Scientist: The target is isoform 2 of the AP-1 complex subunit sigma-1A, and the binder is a nanobody. Each chain is numbered sequentially.

Target: MMRFMLLFSRQGKLRLQKWYLATSDKERKKMVRELMQVVLARKPKMCSFLEWRDLKVVYKRYASLYFCCAIEGQDNELITLELIHRYVELLDKYFGSVCELDIIFNFEKAYFILDEFLMGGDVQDTSTFPFSH

Starting binder: QVQLVESGGGLVQAGGSLRLSCTASGYTVSDDPMAWYRQAPGKERELVAAILSNGETDYADSVKGRFTISRDNTKNTVSLQMDSLKPEDTAVYYCNALIFPDDRVRAKRFWGQGTQVTVSS

A model of the two together, with the target as the first chain:
Amino acid sequence: MMRFMLLFSRQGKLRLQKWYLATSDKERKKMVRELMQVVLARKPKMCSFLEWRDLKVVYKRYASLYFCCAIEGQDNELITLELIHRYVELLDKYFGSVCELDIIFNFEKAYFILDEFLMGGDVQDTSTFPFSH
Amino acid sequence: QVQLVESGGGLVQAGGSLRLSCTASGYTVSDDPMAWYRQAPGKERELVAAILSNGETDYADSVKGRFTISRDNTKNTVSLQMDSLKPEDTAVYYCNALIFPDDRVRAKRFWGQGTQVTVSS
Repeated sequence: MMRFMLLFSRQGKLRLQKWYLATSDKERKKMVRELMQVVLARKPKMCSFLEWRDLKVVYKRYASLYFCCAIEGQDNELITLELIHRYVELLDKYFGSVCELDIIFNFEKAYFILDEFLMGGDVQDTSTFPFSH
Repeated sequence: QVQLVESGGGLVQAGGSLRLSCTASGYTVSDDPMAWYRQAPGKERELVAAILSNGETDYADSVKGRFTISRDNTKNTVSLQMDSLKPEDTAVYYCNALIFPDDRVRAKRFWGQGTQVTVSS
């Protein structure tokens, strides 16, 4: 299951946060600060996914914004990458561009689009072969 | 009904190349996201390469510059070109495809049976 999604600027300013597991405000602030530091320290050629704490983190940068999702160890990175891509396309469709100012001035609509699109972030597996573990 | 079949695995010496193919049957997959995962003995399955619905690609750092994912929608096939192979690339490679019903976030995931790649030193 997706644990949370963050949008933050290259300068480390949080612009949107969505939490799917109950988490105290104190812990949220700590996790956001730590994860932004890790992601922003990565070089541009590094891959879009990493391990952090007991989670997998999938992120993409579009212009000055980082789209960052934390998922559990059994979750699929491919679907998370595709979800980020589709959310960016929806923001672009509704705002005409995907930039930090659009999120700032349209934050309620950005949250509404996210909620309608993600619907809790559940994933179904219909493989004909089981995973090997 | 939907099946993914991997092919192209085998034994190769270090520095060699292999091309894996994944063909979908029972379904025509155009612009659906697809990926290659791999699993070495005693390790968890890991993402190696992905191609998104918009054609954008992404790679694990350990294979970037050596592996290339590509899609041929006319053959309903995704491929992984693996160059400069290393013993550390030895694993079972699995094809993964996502189908999104009605543009919802809930996707059906399909996996192939896997194909063995063994890189000898």

All the structures here, and all the verdicts on binding, come from computer modelling and not from measurement.

The first candidate carries asparagine in place of Ala107, in CDR3. How does it do?

Colleague: This mutation is predicted to be very damaging. In the starting design, the backbone of Ala107 hydrogen-bonds with the backbone of the target's Gln124. With asparagine, the model can no longer place the binder reliably, so there are no new contacts to read. Asparagine is larger and more polar than alanine, and it may not fit beside the neighbouring CDR3 side chains. The starting design remains the best design so far.

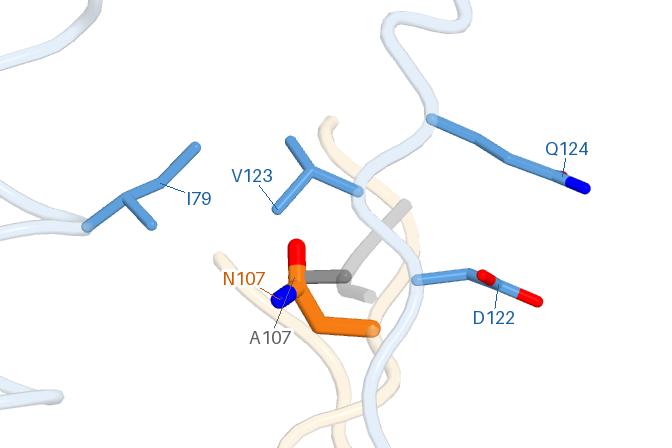
Asparagine in place of the binder's Ala107 (old side chain gray, new one orange), near the target's Ile79, Asp122, Val123 and Gln124 (blue). Dashes in these pictures mark polar contacts in a single prediction; a bond that most other predictions lack is treated as absent in the text.

Scientist: Next, two mutations together: lysine in place of Leu52 in CDR2, and methionine in place of Leu98 in CDR3.

Colleague: The pair is much less likely to bind, by the model, and is not kept. Leu52 rests against the target's Leu81, and Leu98 against Leu78 and Ile79. The candidate has no dependable modelled pose. Lysine puts a charge where a greasy side chain met a leucine, which probably hurts, but the methionine's share can't be separated out.

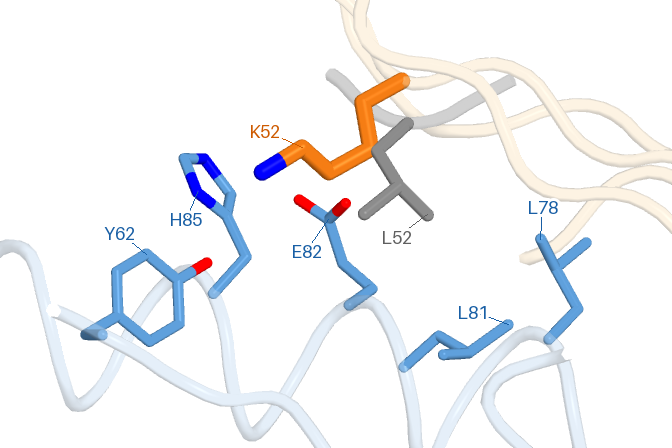
Lysine in place of the binder's Leu52, laid onto the earlier design's pose, near the target's Tyr62, Leu78, Leu81, Glu82 and His85.

Scientist: What about valine in place of Leu52, with isoleucine in place of Val105 in CDR3?

Colleague: Binding is predicted to weaken sharply, so the starting design stands. Val105 sits against the target's Phe117 and Leu118, while Leu52 covers Leu81. Both replacements are still hydrophobic, yet the modelled placement is lost. The likely issue is shape: valine is shorter than leucine, and isoleucine is bulkier than valine. Which change matters more is unknown.

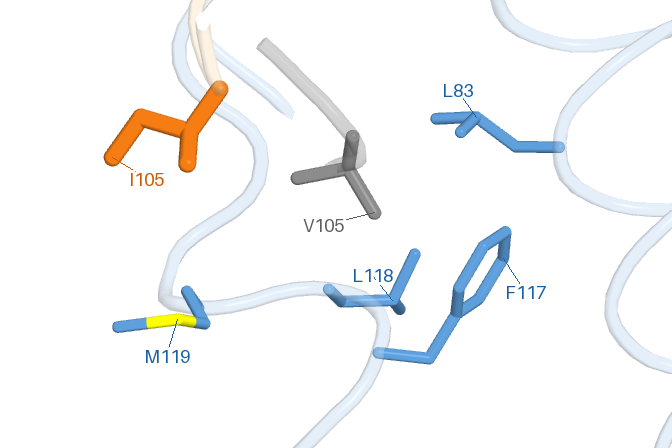
Isoleucine in place of the binder's Val105, laid onto the earlier design's pose, near the target's Leu83, Phe117, Leu118 and Met119.

Scientist: Now tyrosine in place of Ser53 in CDR2, again with methionine in place of Leu98.

Colleague: That is predicted to be highly harmful, and it isn't carried forward. Ser53 hydrogen-bonds to the target's Glu82 through its backbone, and its side chain bonds to Glu82 and His85. The model finds no trustworthy arrangement for the new pair. Tyrosine also has a hydroxyl, but it is far larger than serine, so crowding is a reasonable suspicion.

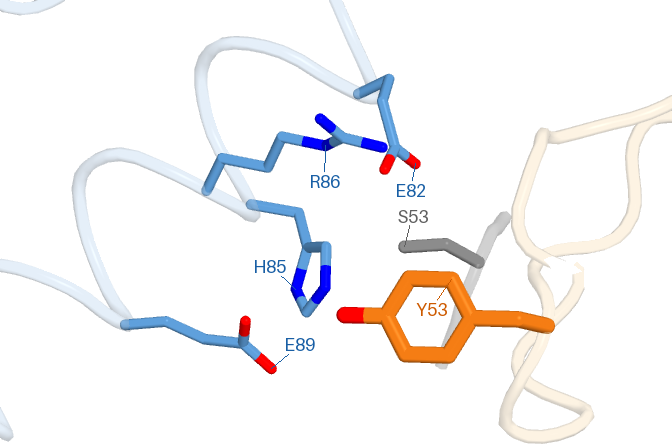
Tyrosine in place of the binder's Ser53, laid onto the earlier design's pose, near the target's Glu82, His85, Arg86 and Glu89.

Scientist: And alanine in place of Ser53, together with isoleucine in place of Phe100 in CDR3?

Colleague: The modelled interaction gets much weaker, and the best design so far is unchanged. Alanine is small enough but has no hydroxyl to bond with Glu82 and His85. Phe100 lies against the target's Glu82 and Arg86, and isoleucine gives up its aromatic ring. Either loss could contribute to the failed placement; this candidate doesn't say which dominates.

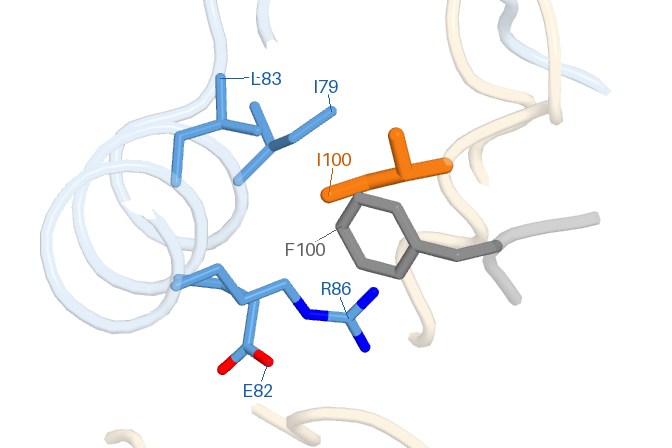
Isoleucine in place of the binder's Phe100, laid onto the earlier design's pose, near the target's Ile79, Glu82, Leu83 and Arg86.

Scientist: The next candidate has leucine in place of Ala35 in CDR1, and methionine in place of Arg109 in CDR3.

Colleague: It is far less likely to bind, by the model, and is dropped. Ala35 touches the target's Leu78. Arg109 forms a salt bridge with Asp125, lies against Asn76 and Val123, and shares backbone hydrogen bonds with Gln124 and Thr126. Methionine has no charge to offer Asp125, a plausible part of the problem, though the bulkier Leu35 may matter as much.

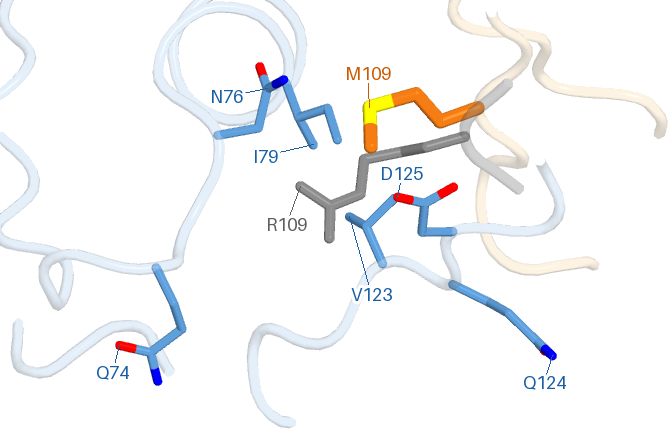
Methionine in place of the binder's Arg109, near the target's Gln74, Asn76, Ile79, Val123, Gln124 and Asp125.

Scientist: Suppose valine replaces both Met34 and Ala35 in CDR1.

Colleague: The double change is predicted to be severely damaging, so both original residues stay. Met34 only grazes the target's Leu78, whereas Ala35 rests on it more fully. Valine is bulkier than alanine, so it may crowd this spot. The two mutations came together, however, and the model offers no reliable pose to examine.

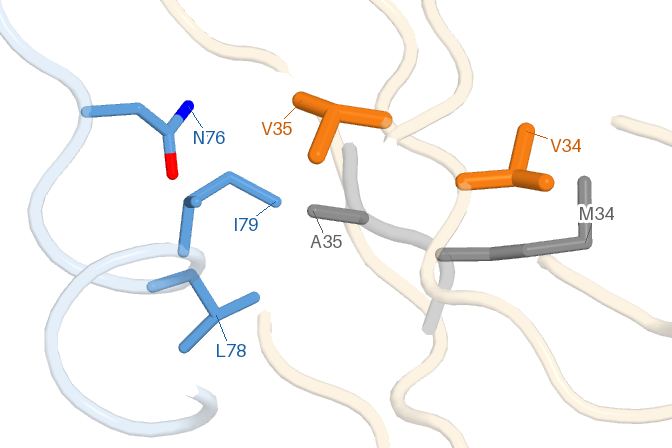
Valine in place of the binder's Met34 and Ala35, near the target's Asn76, Leu78 and Ile79.

Scientist: Here asparagine in place of Ala107 returns, this time with serine in place of Arg109.

Colleague: This pair is predicted to be advantageous, and it becomes the best design so far. Asn107 makes only slight contact with the target's Ile79, Val123 and Gln124. Ser109 keeps a backbone-to-backbone hydrogen bond with Gln124 but gives up arginine's salt bridge with Asp125. Since Asn107 alone did badly, the smaller serine may make room for it. Serine by itself is untested here.

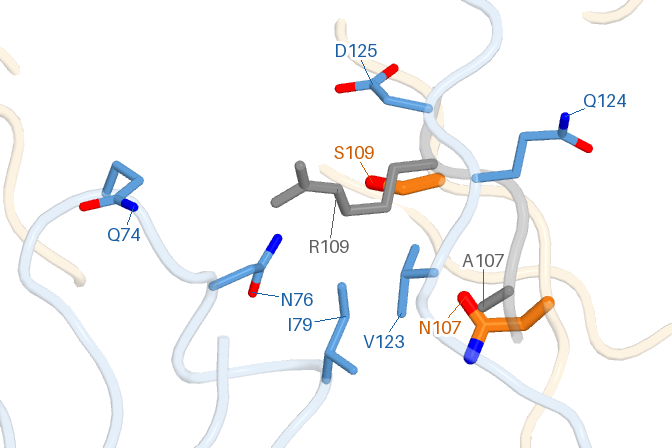
Serine in place of the binder's Arg109 and asparagine in place of Ala107, near the target's Gln74, Asn76, Ile79, Val123, Gln124 and Asp125.

Scientist: On that new background, glycine replaces Leu52 and aspartate replaces Tyr59, both in CDR2.

Colleague: Predicted binding drops heavily, and the candidate is set aside. Leu52 still covers the target's Leu81, and Tyr59 lightly touches Cys47 and Phe49. Glycine has no side chain to cover Leu81, which probably costs something. Aspartate may add to the trouble, but its effect isn't isolated, and the pose is too uncertain to show new contacts.

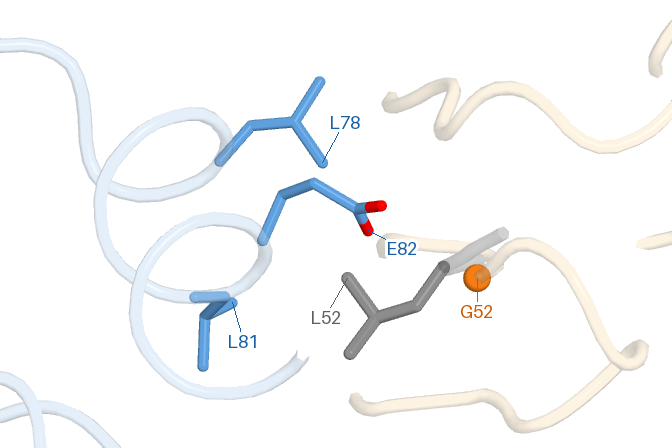
Glycine in place of the binder's Leu52, laid onto the earlier design's pose, near the target's Leu78, Leu81 and Glu82.

Scientist: What happens with glutamine in place of Asp58 in CDR2, plus valine in place of Ser109?

Colleague: The combination is predicted to be harmful, though its pose remains readable; it is not kept. Gln58 still hydrogen-bonds to the target's Ser48 and reaches Leu81, but the salt bridge with Lys60 is gone. Val109 lies on Ile79, and its backbone bonds to Thr126 instead of Gln124. Elsewhere, Arg106 gains contact with Gln124 while Phe100 loses Glu82. The missing charge pair is a likely cost, not a proven one.

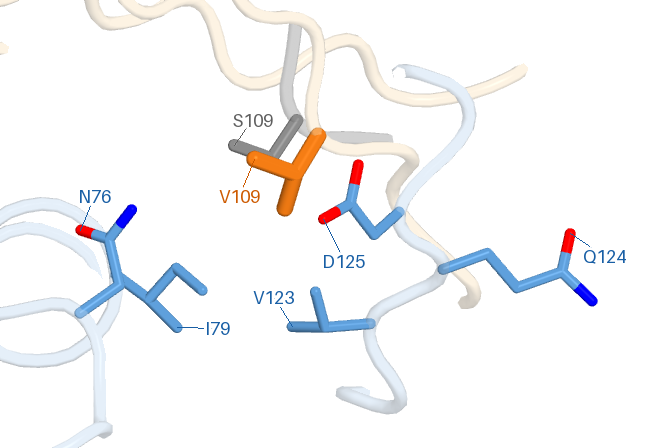
Valine in place of the binder's Ser109, near the target's Asn76, Ile79, Val123, Gln124 and Asp125.

Scientist: Now a single mutation: glycine in place of Ser53.

Colleague: It is predicted to be very harmful, and Ser53 stays. Here nothing else changes, so the loss belongs to this position. Glycine lacks the hydroxyl that bonds to the target's Glu82 and His85, and that absence probably contributes to the model's failure to settle on a placement.

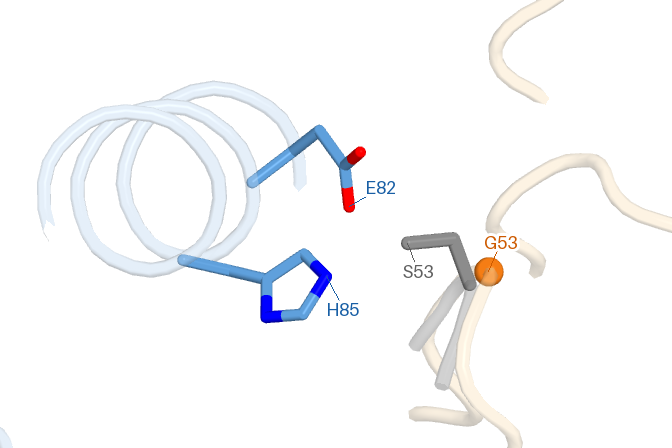
Glycine in place of the binder's Ser53, near the target's Glu82 and His85.

Scientist: Another single mutation, in CDR3: threonine in place of Lys108.

Colleague: The modelled interaction gets stronger, so Thr108 joins Asn107 and Ser109 in the best design so far. Lys108 has only a slight contact with the target's Gln124, and Thr108 has an equally slight one with Thr126. Nearby, the backbone of Asp102 gains a hydrogen bond to Arg86. These small shifts don't clearly explain the gain.

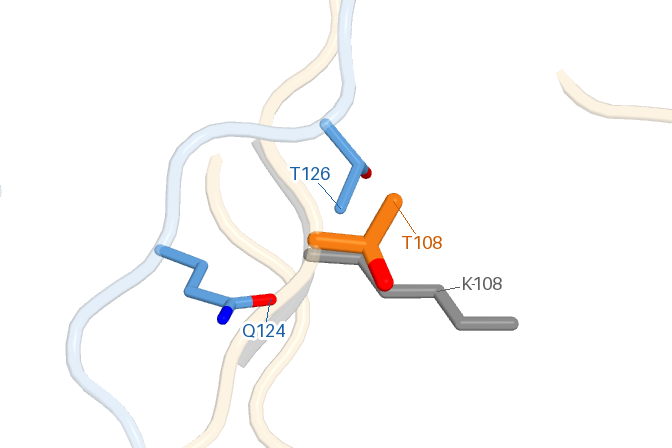
Threonine in place of the binder's Lys108, near the target's Gln124 and Thr126.

Scientist: Then tyrosine in place of Met34, and arginine in place of Leu98?

Colleague: By the model, this candidate is much less likely to bind, and it goes no further. Leu98 lies against the target's Leu78 and Ile79, while Met34 only brushes Leu78. Arginine brings a charge to a greasy patch, a probable reason for the lost placement. Tyr34 could also be at fault.

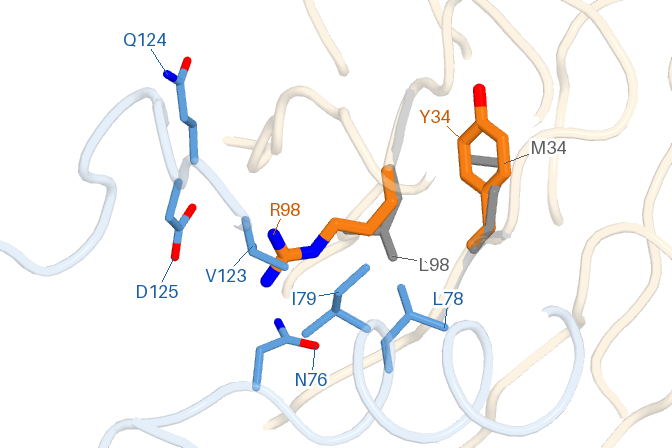
Arginine in place of the binder's Leu98 and tyrosine in place of Met34, near the target's Asn76, Leu78, Ile79, Val123, Gln124 and Asp125.

Scientist: Two more CDR3 mutations: glutamine in place of Arg104 and histidine in place of Ser109.

Colleague: They are predicted to weaken binding greatly, and neither is adopted. In the current best design, Ser109 hydrogen-bonds to the target's Asp125, and Arg104 lies against Gly120. Histidine is much larger than serine and may not fit there. Without a dependable pose, Gln104's part stays open.

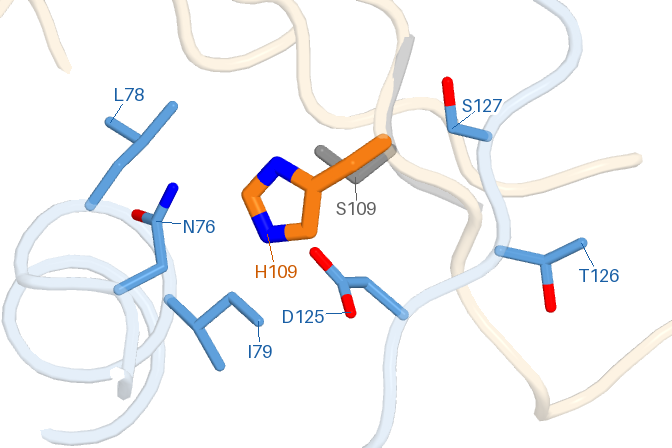
Histidine in place of the binder's Ser109, near the target's Asn76, Leu78, Ile79, Asp125, Thr126 and Ser127.

Scientist: How about isoleucine in place of Val105 with asparagine in place of Ser109?

Colleague: Less likely to bind, by the model, so Val105 and Ser109 remain. Val105 touches the target's Leu83, Phe117, Leu118, Gly121 and Val123; Ile105 keeps only Phe117. Asn109 swaps the hydrogen bond to Asp125 for faint contacts with Asn76, Ile79 and Ser127. Asp102 also loses its bond to Arg86. The poorer hydrophobic contact around residue 105 probably counts, but the mutations came as a pair.

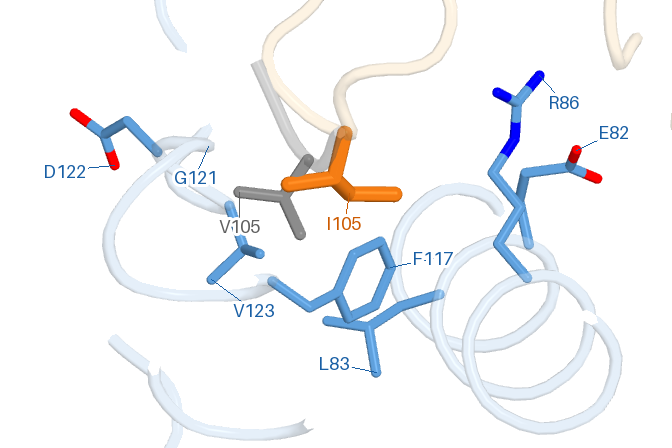
Isoleucine in place of the binder's Val105, near the target's Glu82, Leu83, Arg86, Phe117, Gly121, Asp122 and Val123.

Scientist: The next pair is aspartate in place of Glu56 in CDR2 and glycine in place of Asp103 in CDR3.

Colleague: It is predicted to be tolerated, with essentially no change in binding, so the best design so far is kept as it was. Glu56 has a salt bridge with the target's Lys60; Asp56 has no steady contact, perhaps because its side chain is shorter. Gly103 retains a slight touch on Arg86 but not on Phe117, and Asp102 loses its bond to Arg86. The contacts don't show why these losses cost so little.

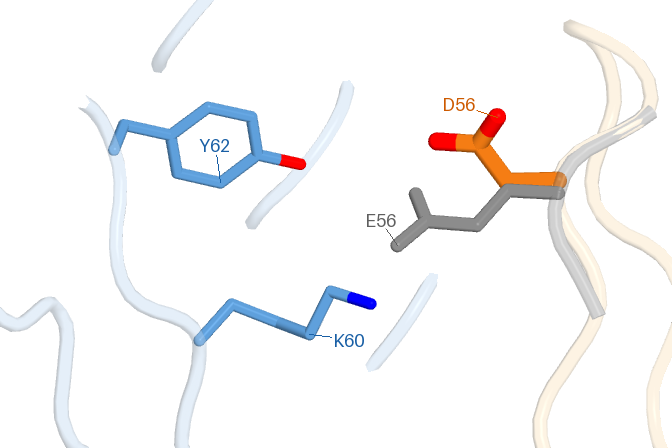
Aspartate in place of the binder's Glu56, near the target's Lys60 and Tyr62.

Scientist: Glycine in place of Asp103 appears again, now with valine in place of Leu98.

Colleague: This pair is predicted to be helpful, and both mutations enter the best design so far. Val98 still covers the target's Leu78 and Ile79. Phe100 gains contact with Leu83, and Asn107 with Ile79, although Asp102's bond to Arg86 disappears. Perhaps the smaller valine lets the loop settle more closely. Neither mutation can claim the gain alone.

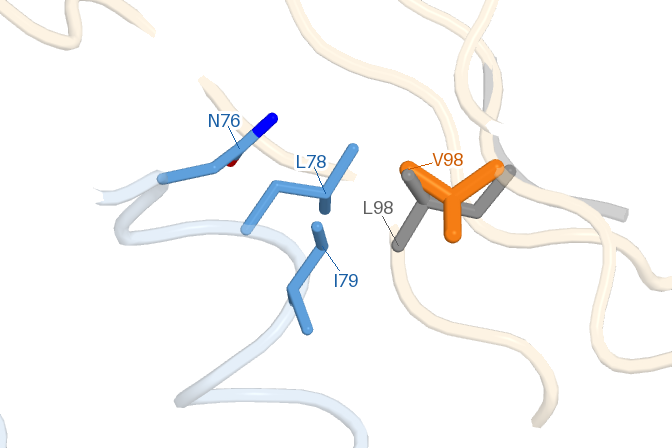
Valine in place of the binder's Leu98, near the target's Asn76, Leu78 and Ile79.

Scientist: And arginine in place of Pro33 in CDR1, on its own?

Colleague: That is predicted to be extremely damaging, and Pro33 is retained. Proline sits against the target's Leu78 and Glu82. Arginine could in principle pair with Glu82, but the model finds no reliable placement. Its size and charge probably suit the space beside Leu78 poorly.

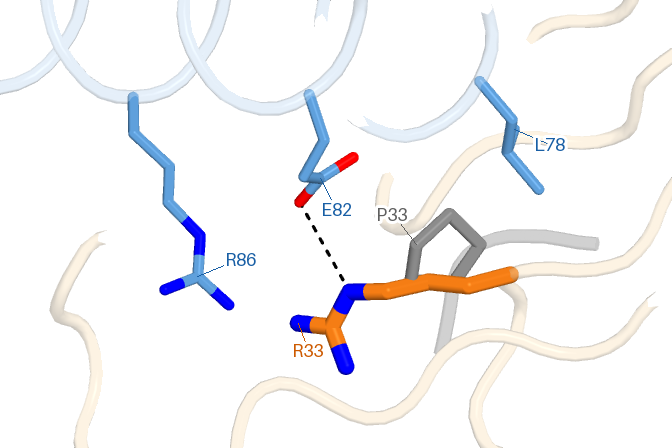
Arginine in place of the binder's Pro33, near the target's Leu78, Glu82 and Arg86.

Scientist: Which design comes out on top, and what does this target want from a binder?

Colleague: The overall best carries Val98, Gly103, Asn107, Thr108 and Ser109, and is far more likely to bind than the starting design, by the model.

Final binder: QVQLVESGGGLVQAGGSLRLSCTASGYTVSDDPMAWYRQAPGKERELVAAILSNGETDYADSVKGRFTISRDNTKNTVSLQMDSLKPEDTAVYYCNAVIFPDGRVRNTSFWGQGTQVTVSS

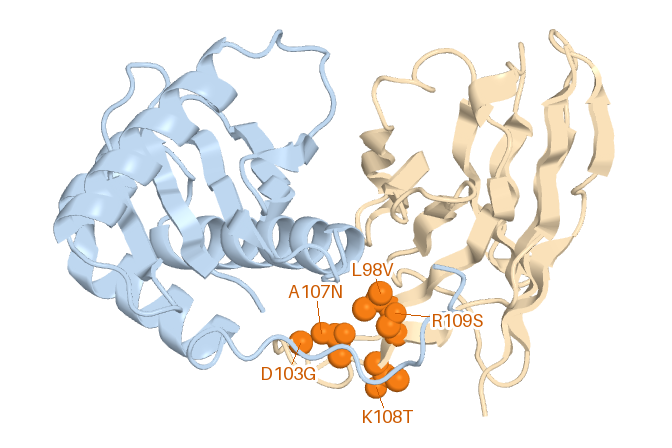
The whole final complex, with the target pale blue, the binder pale orange, and the side chains that differ from the start shown as orange spheres.

Colleague: The predictions favor compact, hydrophobic residues over the target's Leu78, Ile79 and Leu81: Pro33, Ala35, Leu52 and Val98. Arginine at 33 fails alone; the warnings against other choices at 35 and 52, and against methionine or arginine at 98, come from paired mutations. Val105 suits the patch around Leu83, Phe117 and Leu118, and isoleucine there does poorly in both pairs. Phe100 adds an aromatic contact nearby.

Ser53 is the clearest polar requirement: small, with a hydroxyl for Glu82 and His85. Acidic residues suit the basic side of the site, with Asp58 facing Lys60 and Asp61 facing Arg42. Glu56 also pairs with Lys60, but shortening it looks harmless alongside Gly103.

Near Gln124 to Ser127, the predictions favor Asn107 with Ser109, and Thr108 between them. Asn107 should not be copied without its partner, and bulkier choices at 109 did poorly, though always in company. The broad advice is to keep small residues where space seems tight, keep charge off the greasy patch, and treat neighbouring CDR3 positions as a set.